Researcher: The target is a response regulator receiver protein from Acidobacteriota, possibly one domain of it: MSQVLLVDDNPVQLQVREMVLRKAGFSVAIATSAASALVLLRTANQHIGLVITDHIMPGIDGVEFVRRLRASGDPMPVIVLSGLPDAEREYAGLDVAFRVKPFPPEDLIELVRRYKRAENAA

The starting binder is a nanobody, numbered sequentially along its chain: QVQLVESGGRLVQTGGSLRLSCAASGDIFSVTGYGWFRQAPGKEREFVAAIIVDDGLTYYADSVAGRFTISRDNAKNTVALQMNSLKPEDTAIYYCAAWYFDSSGRLTDYWGQGTQVTVSS

Structure prediction before any mutation:
């Protein structure tokens, strides 16, 4: 029903994750920057039910992206993928699911399924 | 401050085409993205299309995907909406929007006055 929004400035990672999630049956939207993701969420928020974002991105990074989202009052579920385990502390109080890369495709699919089951039960 | 002025709305027949234009002026160099919204009588304003300044990515509502194209002319500071295969359901006031981040990092929007599009059966 709702889409998953993938936010990542790395086009190879973005394409791979998009393909993985679409093959698993999810509807997927993409953004190559936090700035474009924030615009998309403002315009189509009712159609997006989960955000998966990278931590390291040029300009607005993952922490600042989530901070801006929460400052607007949006409780959107967010999964953060990071190659830097210590970065989890930066998301304290921002209500995210933090996962360390490399993060296997099968685990990503199952994590997204958990959020979709929770969305349907609500 | 950003000012947006829409133009090009008129009466067209079902199956016809129409191009809307939005002229942007003021502090436009801080604008992150532009979009088109529409509002039919008795309905809430709905998203139509968006274009991001930095990467040129475009986004469309499902109801217009494949029929409408948003584009931007950097030299003229205009945003256009090419509307093809028009249907009576496309009848609405079409609004241009612009988004920027304010000093607190919040996404703020500006709106034009709108332009009327009417699609006759």
């Amino acid at each position: 029903m709702s889409q998953v929004l993938l936010v990542d400035d790395n086009p190879v990672q973005l394409q791979v994750r998009e393909m993985v999630l679409r093959k698993a049956g999810f509807s997927v939207a993409i953004a190559t920057s936090a700035a474009s993701a924030l615009v998309l969420l403002r315009t189509a928020n009712q159609h997006i039910g989960l955000v998966i974002t990278d931590h390291i991105m040029p300009g607005i990074d993952g922490v600042e992206f989530v901070r801006r989202l929460r400052a607007s009052g949006d409780p959107m579920p967010v999964i953060v993928l990071s190659g830097l385990p210590d970065a989890e502390r930066e998301y304290a109080g921002l209500d995210v699911a933090f996962r360390v890369k490399p993060f296997p495709p099968e685990d990503l699919i199952e994590l997204v399924r958990r959020y979709k089951r929770a969305e349907n039960a609500a | 401050q950003v000012q947006l002025v829409e133009s090009g709305g008129r009466l067209v027949q079902t199956g016809g085409s129409l191009r809307l234009s939005c002229a942007a002026s003021g502090d436009i160099f801080s604008v992150t993205g532009y979009g088109w919204f529409r509002q039919a009588p008795g309905k809430e304003r709905e998203f139509v299309a968006a274009i991001i300044v930095d990467d040129g990515l475009t986004y469309y509502a499902d109801s217009v995907a494949g029929r409408f194209t948003i584009s931007r002319d950097n030299a003229k500071n205009t945003v256009a909406l090419q509307m093809n295969s028009l249907k009576p359901e496309d009848t609405a006031i079409y609004y241009c929007a612009a988004w920027y981040f304010d000093s607190s990092g919040r996404l703020t929007d500006y709106w034009g006055q709108g332009t009327q599009v009417t699609v006759s059966s």

Where do they meet?

Modeller: Mainly along the target helix spanning Ala35 to Thr43, with the preceding Ile30 and Thr32 on one side and Ile60 and Arg68 on the other. All three of the binder's CDR loops and part of its framework take part. The structures and binding changes we discuss are a computational model's predictions, not observations.

Researcher: Call the best design at each point the template. What happens with Leu57 to Phe, in the binder's CDR2?

Modeller: It is predicted to be harmless but brings no gain, so the template keeps Leu57. Leucine rests against target Thr32, and the larger ring also reaches Ile30. Elsewhere, binder Tyr59 gains a hydrogen bond to target Ser36 and binder Leu107 meets target Leu38, while binder Thr32 loses touch with target Val39. Added contacts need not mean a better design.

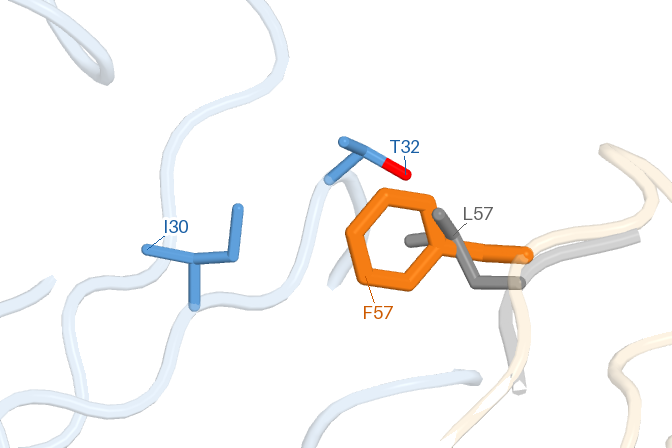
Binder Leu57 to Phe, with the old side chain gray, the new one orange, and target Ile30 and Thr32 blue. In every panel, a dashed line is a polar contact in that particular model; the description keeps to bonds found in a majority of the models.

Researcher: And Phe101 to Leu, in CDR3?

Modeller: Predicted affinity falls, and the substitution is dropped. The ring lies against target Ala35, Leu38, Ile60 and Arg68. Leucine is also hydrophobic but may fit that patch differently; the variant cannot be placed reliably enough to tell.

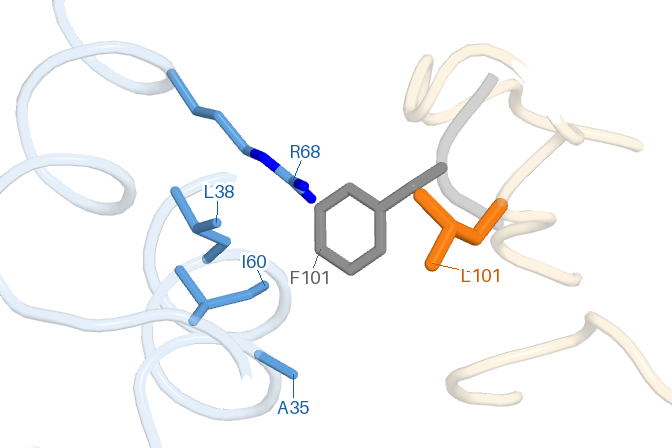
Binder Phe101 to Leu, overlaid on the earlier pose, with target Ala35, Leu38, Ile60 and Arg68.

Researcher: What about Asp55 to Tyr, in CDR2?

Modeller: That is disfavored by the calculation, so Asp55 stays. Aspartate hydrogen bonds to target Thr32, whereas tyrosine's placement is uncertain. A bulky ring probably cannot reproduce the bond made by a short carboxylate.

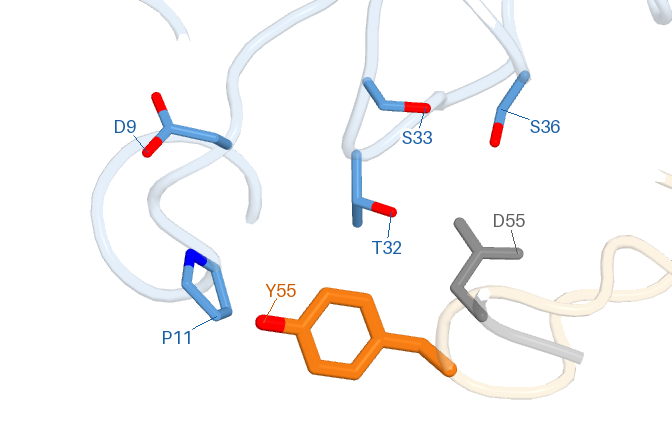
Binder Asp55 to Tyr, with target Asp9, Pro11, Thr32, Ser33 and Ser36.

Researcher: Suppose Asp54 to Glu in CDR2 comes together with Phe101 to Val.

Modeller: The pair is favored by the calculation and becomes the template. Asp54 has no stable contact, while the longer glutamate just reaches target Ser33. Valine keeps only target Ala35 from the ring's patch. The binder also shifts, and its Leu107 backbone loses a hydrogen bond to target Arg42. These contacts do not explain the gain, and neither substitution can be credited alone.

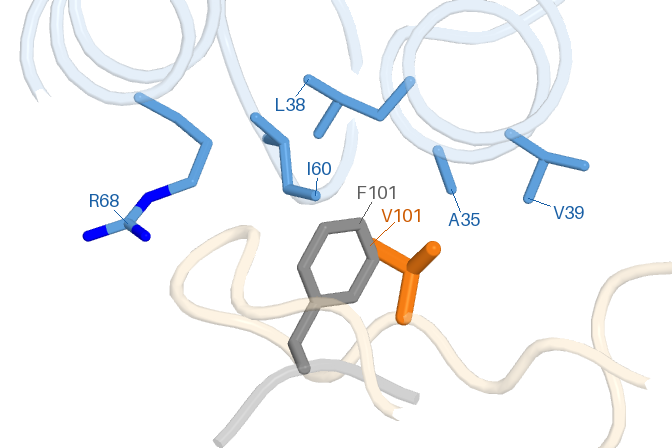
Binder Phe101 to Val, with target Ala35, Leu38, Val39, Ile60 and Arg68.

Researcher: How does Gly105 to Ile, in CDR3, fare on that template?

Modeller: Predicted affinity falls sharply, so glycine is retained. It grazes target Leu38, Ile60 and Arg68, and with isoleucine no dependable binding arrangement emerges. There may be too little room for a branched side chain, or the loop may need glycine's backbone freedom.

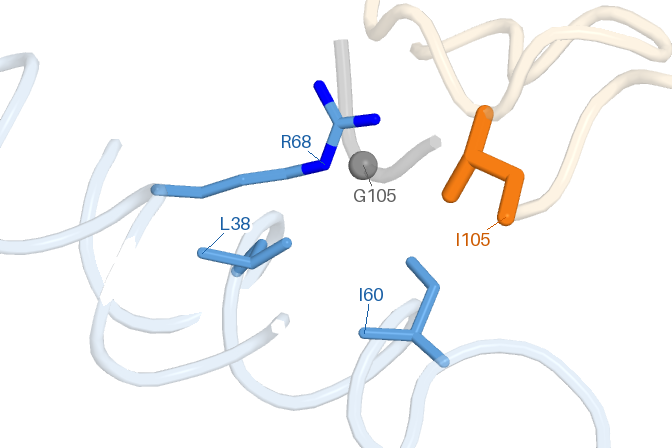
Binder Gly105 to Ile, with target Leu38, Ile60 and Arg68.

Researcher: What does Tyr59 to Phe do, in CDR2?

Modeller: It is predicted to be very harmful, and Tyr59 stays. Tyrosine leans on target Leu40 and hydrogen bonds to the backbone of target Ile30. Phenylalanine lacks only the hydroxyl, yet the variant has no convincing pose, which suggests that this bond to the target's strand helps position the binder.

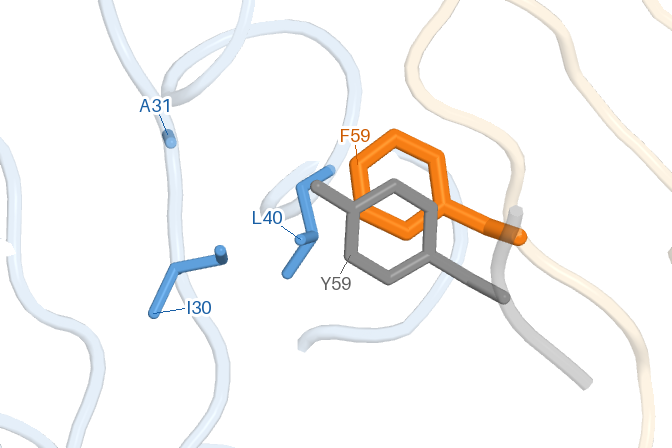
Binder Tyr59 to Phe, with target Ile30, Ala31 and Leu40.

Researcher: And Trp99 to Tyr, in CDR3?

Modeller: Predicted affinity rises, and Tyr99 joins the template. Both rings sit against target Val39 and Thr43, so the partners alone do not explain the difference. Perhaps the smaller ring fits this partly hydrophobic, partly polar stretch of helix more comfortably.

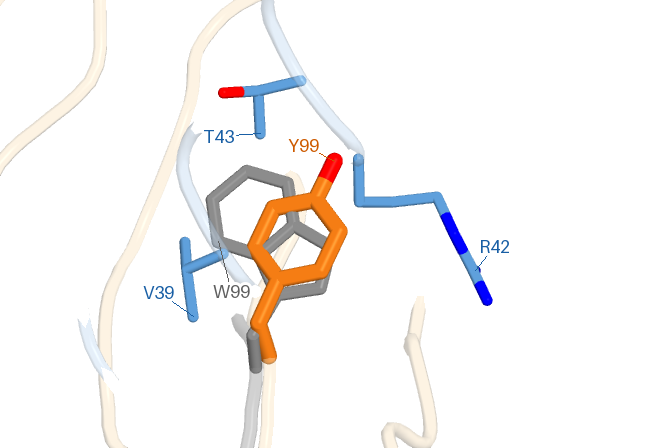
Binder Trp99 to Tyr, with target Val39, Arg42 and Thr43.

Researcher: What if CDR2 takes both Asp55 to Gly and Tyr59 to Phe?

Modeller: The calculation strongly disfavors this variant, and neither substitution is kept. It removes the groups that hydrogen bond to target Thr32 and the Ile30 backbone, and its pose is unresolved. Phe59 is already very damaging alone, so glycine's share is unknown.

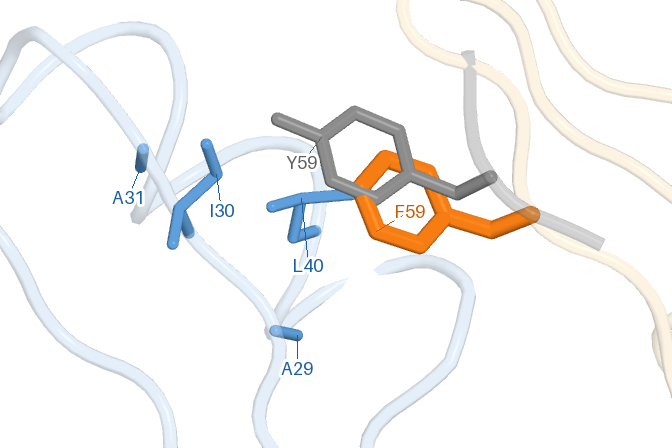
Binder Tyr59 to Phe, with target Ala29, Ile30, Ala31 and Leu40.

Researcher: How about Gly105 to Leu?

Modeller: Predicted affinity falls steeply, leaving the template unchanged. Leucine presses against target Ala34, Leu38, Ile60 and Arg68, in a region glycine only brushes. That looks like useful hydrophobic packing, so the contacts do not account for the result. As with isoleucine, crowding or loop strain may be the cost.

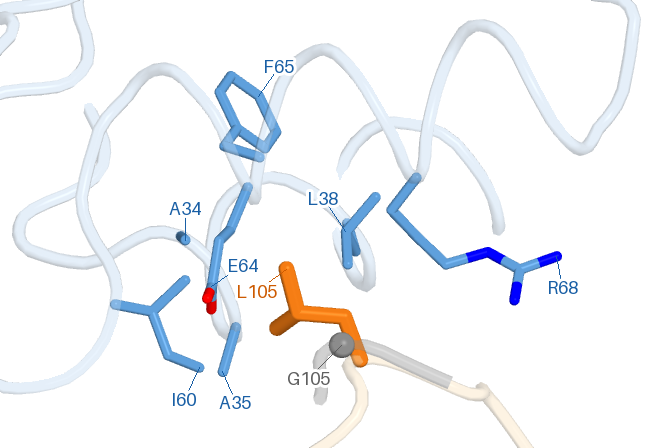
Binder Gly105 to Leu, with target Ala34, Ala35, Leu38, Ile60, Glu64, Phe65 and Arg68.

Researcher: And Tyr59 to Phe combined with Val101 to Pro?

Modeller: Together they are predicted to be very harmful and are not carried forward. The hydroxyl that bonds to target Ile30 is gone, and proline may constrain CDR3 where valine meets target Ala35. With no trustworthy pose and no variant carrying proline alone, its own effect remains open.

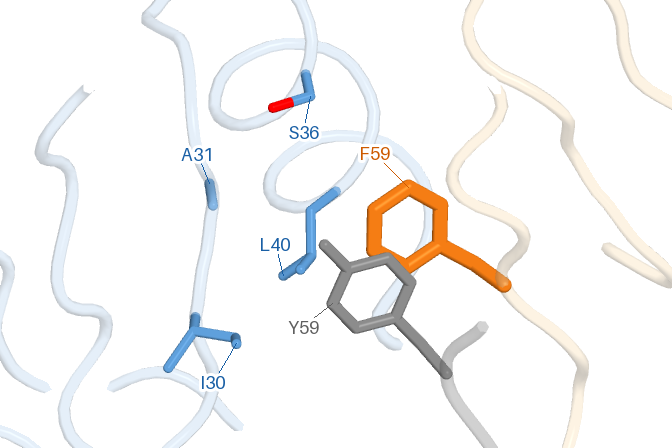
Binder Tyr59 to Phe, with target Ile30, Ala31, Ser36 and Leu40.

Researcher: What comes of Val101 to His with Asp109 to Arg, both in CDR3?

Modeller: This variant is heavily disfavored by the calculation, so the template stands. Valine contacts target Ala35, and aspartate forms a salt bridge with target Arg42. Neither replacement can be located with confidence. Putting a positive charge opposite Arg42 is a plausible cause, though the larger, more polar histidine may contribute.

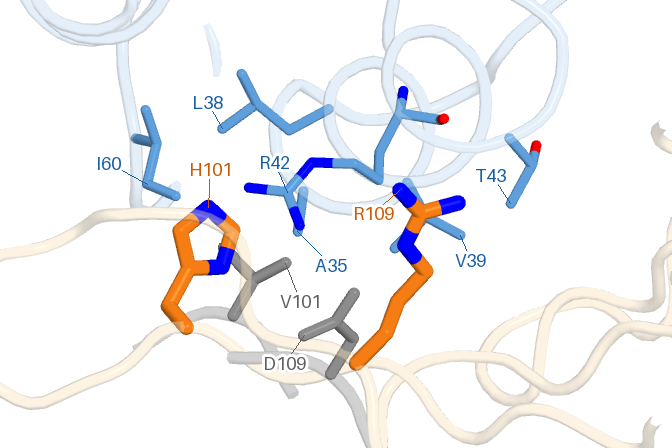
Binder Val101 to His and Asp109 to Arg, overlaid on the earlier pose, with target Ala35, Leu38, Val39, Arg42, Thr43 and Ile60.

Researcher: What about Ile52 to Met, in CDR2?

Modeller: It is predicted to be helpful, and Met52 enters the template. Methionine keeps isoleucine's contacts with target Ser36 and Val39 and extends to Leu40, while binder Asp55 now also nestles against target Thr32. A longer, unbranched hydrophobic chain probably follows the helix surface better.

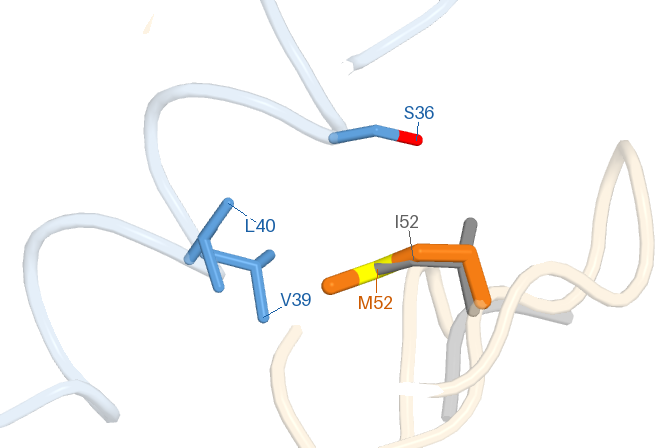
Binder Ile52 to Met, with target Ser36, Val39 and Leu40.

Researcher: And Tyr59 to Gln together with Gly105 to Val?

Modeller: Predicted affinity falls a long way, and both are discarded. No clear pose emerges. Glutamine can hydrogen bond, but probably cannot match tyrosine's reach to target Ile30 or its ring against Leu40. Valine adds bulk near target Leu38, Ile60 and Arg68. Either or both could be responsible.

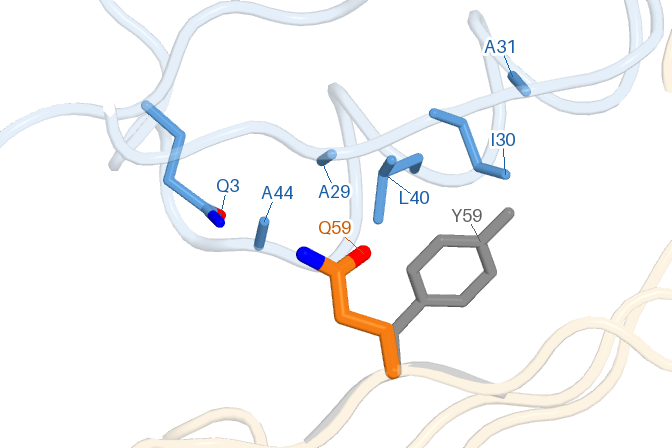
Binder Tyr59 to Gln, overlaid on the earlier pose, with target Gln3, Ala29, Ile30, Ala31, Leu40 and Ala44.

Researcher: What does Asp109 to Ser do by itself?

Modeller: It is strongly disfavored by the calculation, so Asp109 remains. Short, neutral serine cannot form the salt bridge with target Arg42, and the binder's placement becomes uncertain. This suggests that losing the negative charge is costly even without reversing it.

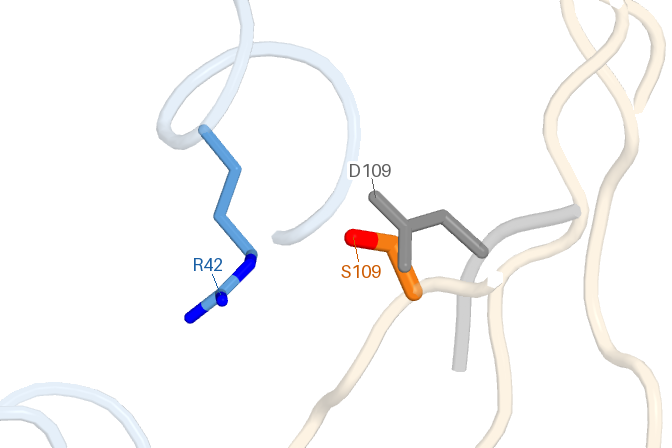
Binder Asp109 to Ser, with target Arg42.

Researcher: And Asp102 to Ser, also in CDR3?

Modeller: Predicted affinity is essentially unchanged, and the template keeps Asp102. Either residue only skims target Ile60. The same exchange thus matters at 109 and hardly at all here, presumably because this aspartate has no charged partner on the target.

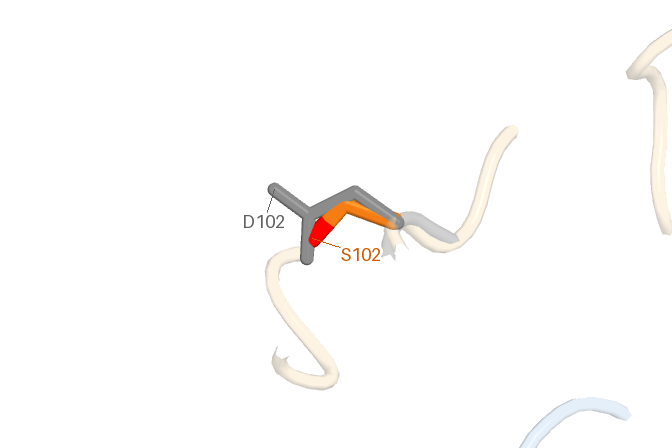
Binder Asp102 to Ser, with no target residue close enough to be drawn.

Researcher: How does Gly105 to Asp fare with Asp109 to Trp?

Modeller: The combination is predicted to be very harmful and is set aside. Tryptophan cannot replace the charge pairing with target Arg42, and aspartate brings bulk and charge near the hydrophobic target residues Leu38 and Ile60, although Arg68 is also close. The pose is unreliable, and the effects cannot be separated.

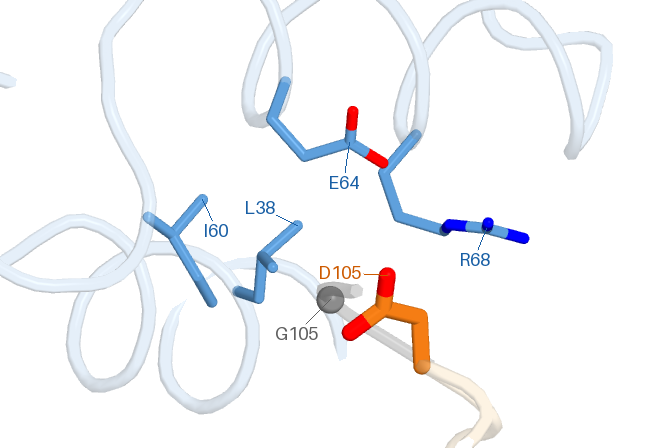
Binder Gly105 to Asp, overlaid on the earlier pose, with target Leu38, Ile60, Glu64 and Arg68.

Researcher: What about Val53 to Thr, in CDR2?

Modeller: The calculation neither favors nor disfavors it, so Val53 stays. These similarly shaped residues both lack a lasting target contact. The backbone of binder Ser104 gains a hydrogen bond to target Arg68, without evident benefit.

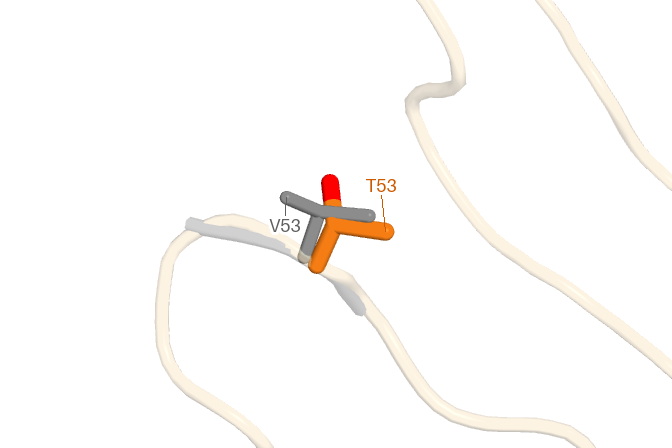
Binder Val53 to Thr, with no target residue near enough to be shown.

Researcher: Which design is best overall?

Modeller: The one carrying Ile52 to Met, Asp54 to Glu, Trp99 to Tyr and Phe101 to Val: QVQLVESGGRLVQTGGSLRLSCAASGDIFSVTGYGWFRQAPGKEREFVAAIMVEDGLTYYADSVAGRFTISRDNAKNTVALQMNSLKPEDTAIYYCAAYYVDSSGRLTDYWGQGTQVTVSS

The calculation favors it over the start by a wide margin. Its interface is confidently predicted and includes a hydrogen bond from binder Glu54 to target Ser33.

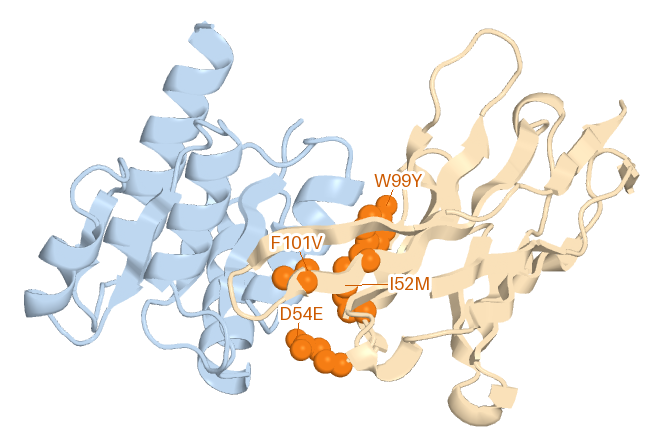
The whole final complex, with the target pale blue, the binder pale orange, and side chains that differ from the start as orange spheres.

Researcher: So what does this target want from a binder?

Modeller: The predictions favor close packing along its helix, flanked by specific polar contacts. Binder Met52, Tyr99, Leu107 and Thr32 gather around target Val39, while framework Phe37 and Phe47 meet target Thr43. Of these, only 52 and 99 are varied, with flexible methionine preferred to isoleucine and tyrosine to tryptophan. The apparent polar anchors are binder Tyr59, whose hydroxyl reaches the target Ile30 backbone, and binder Asp109, whose charge pairs with target Arg42. At binder position 55, aspartate suits target Thr32 better than tyrosine does. Binder Glu54 and Val101 are supported only as a pair.

The predictions argue against removing the hydroxyl at binder position 59 or the negative charge at 109, against leucine in place of Phe101, and against bulk at Gly105, even when it adds contacts. Positions 53, 57 and 102 tolerate the substitutions tried but gain nothing from them.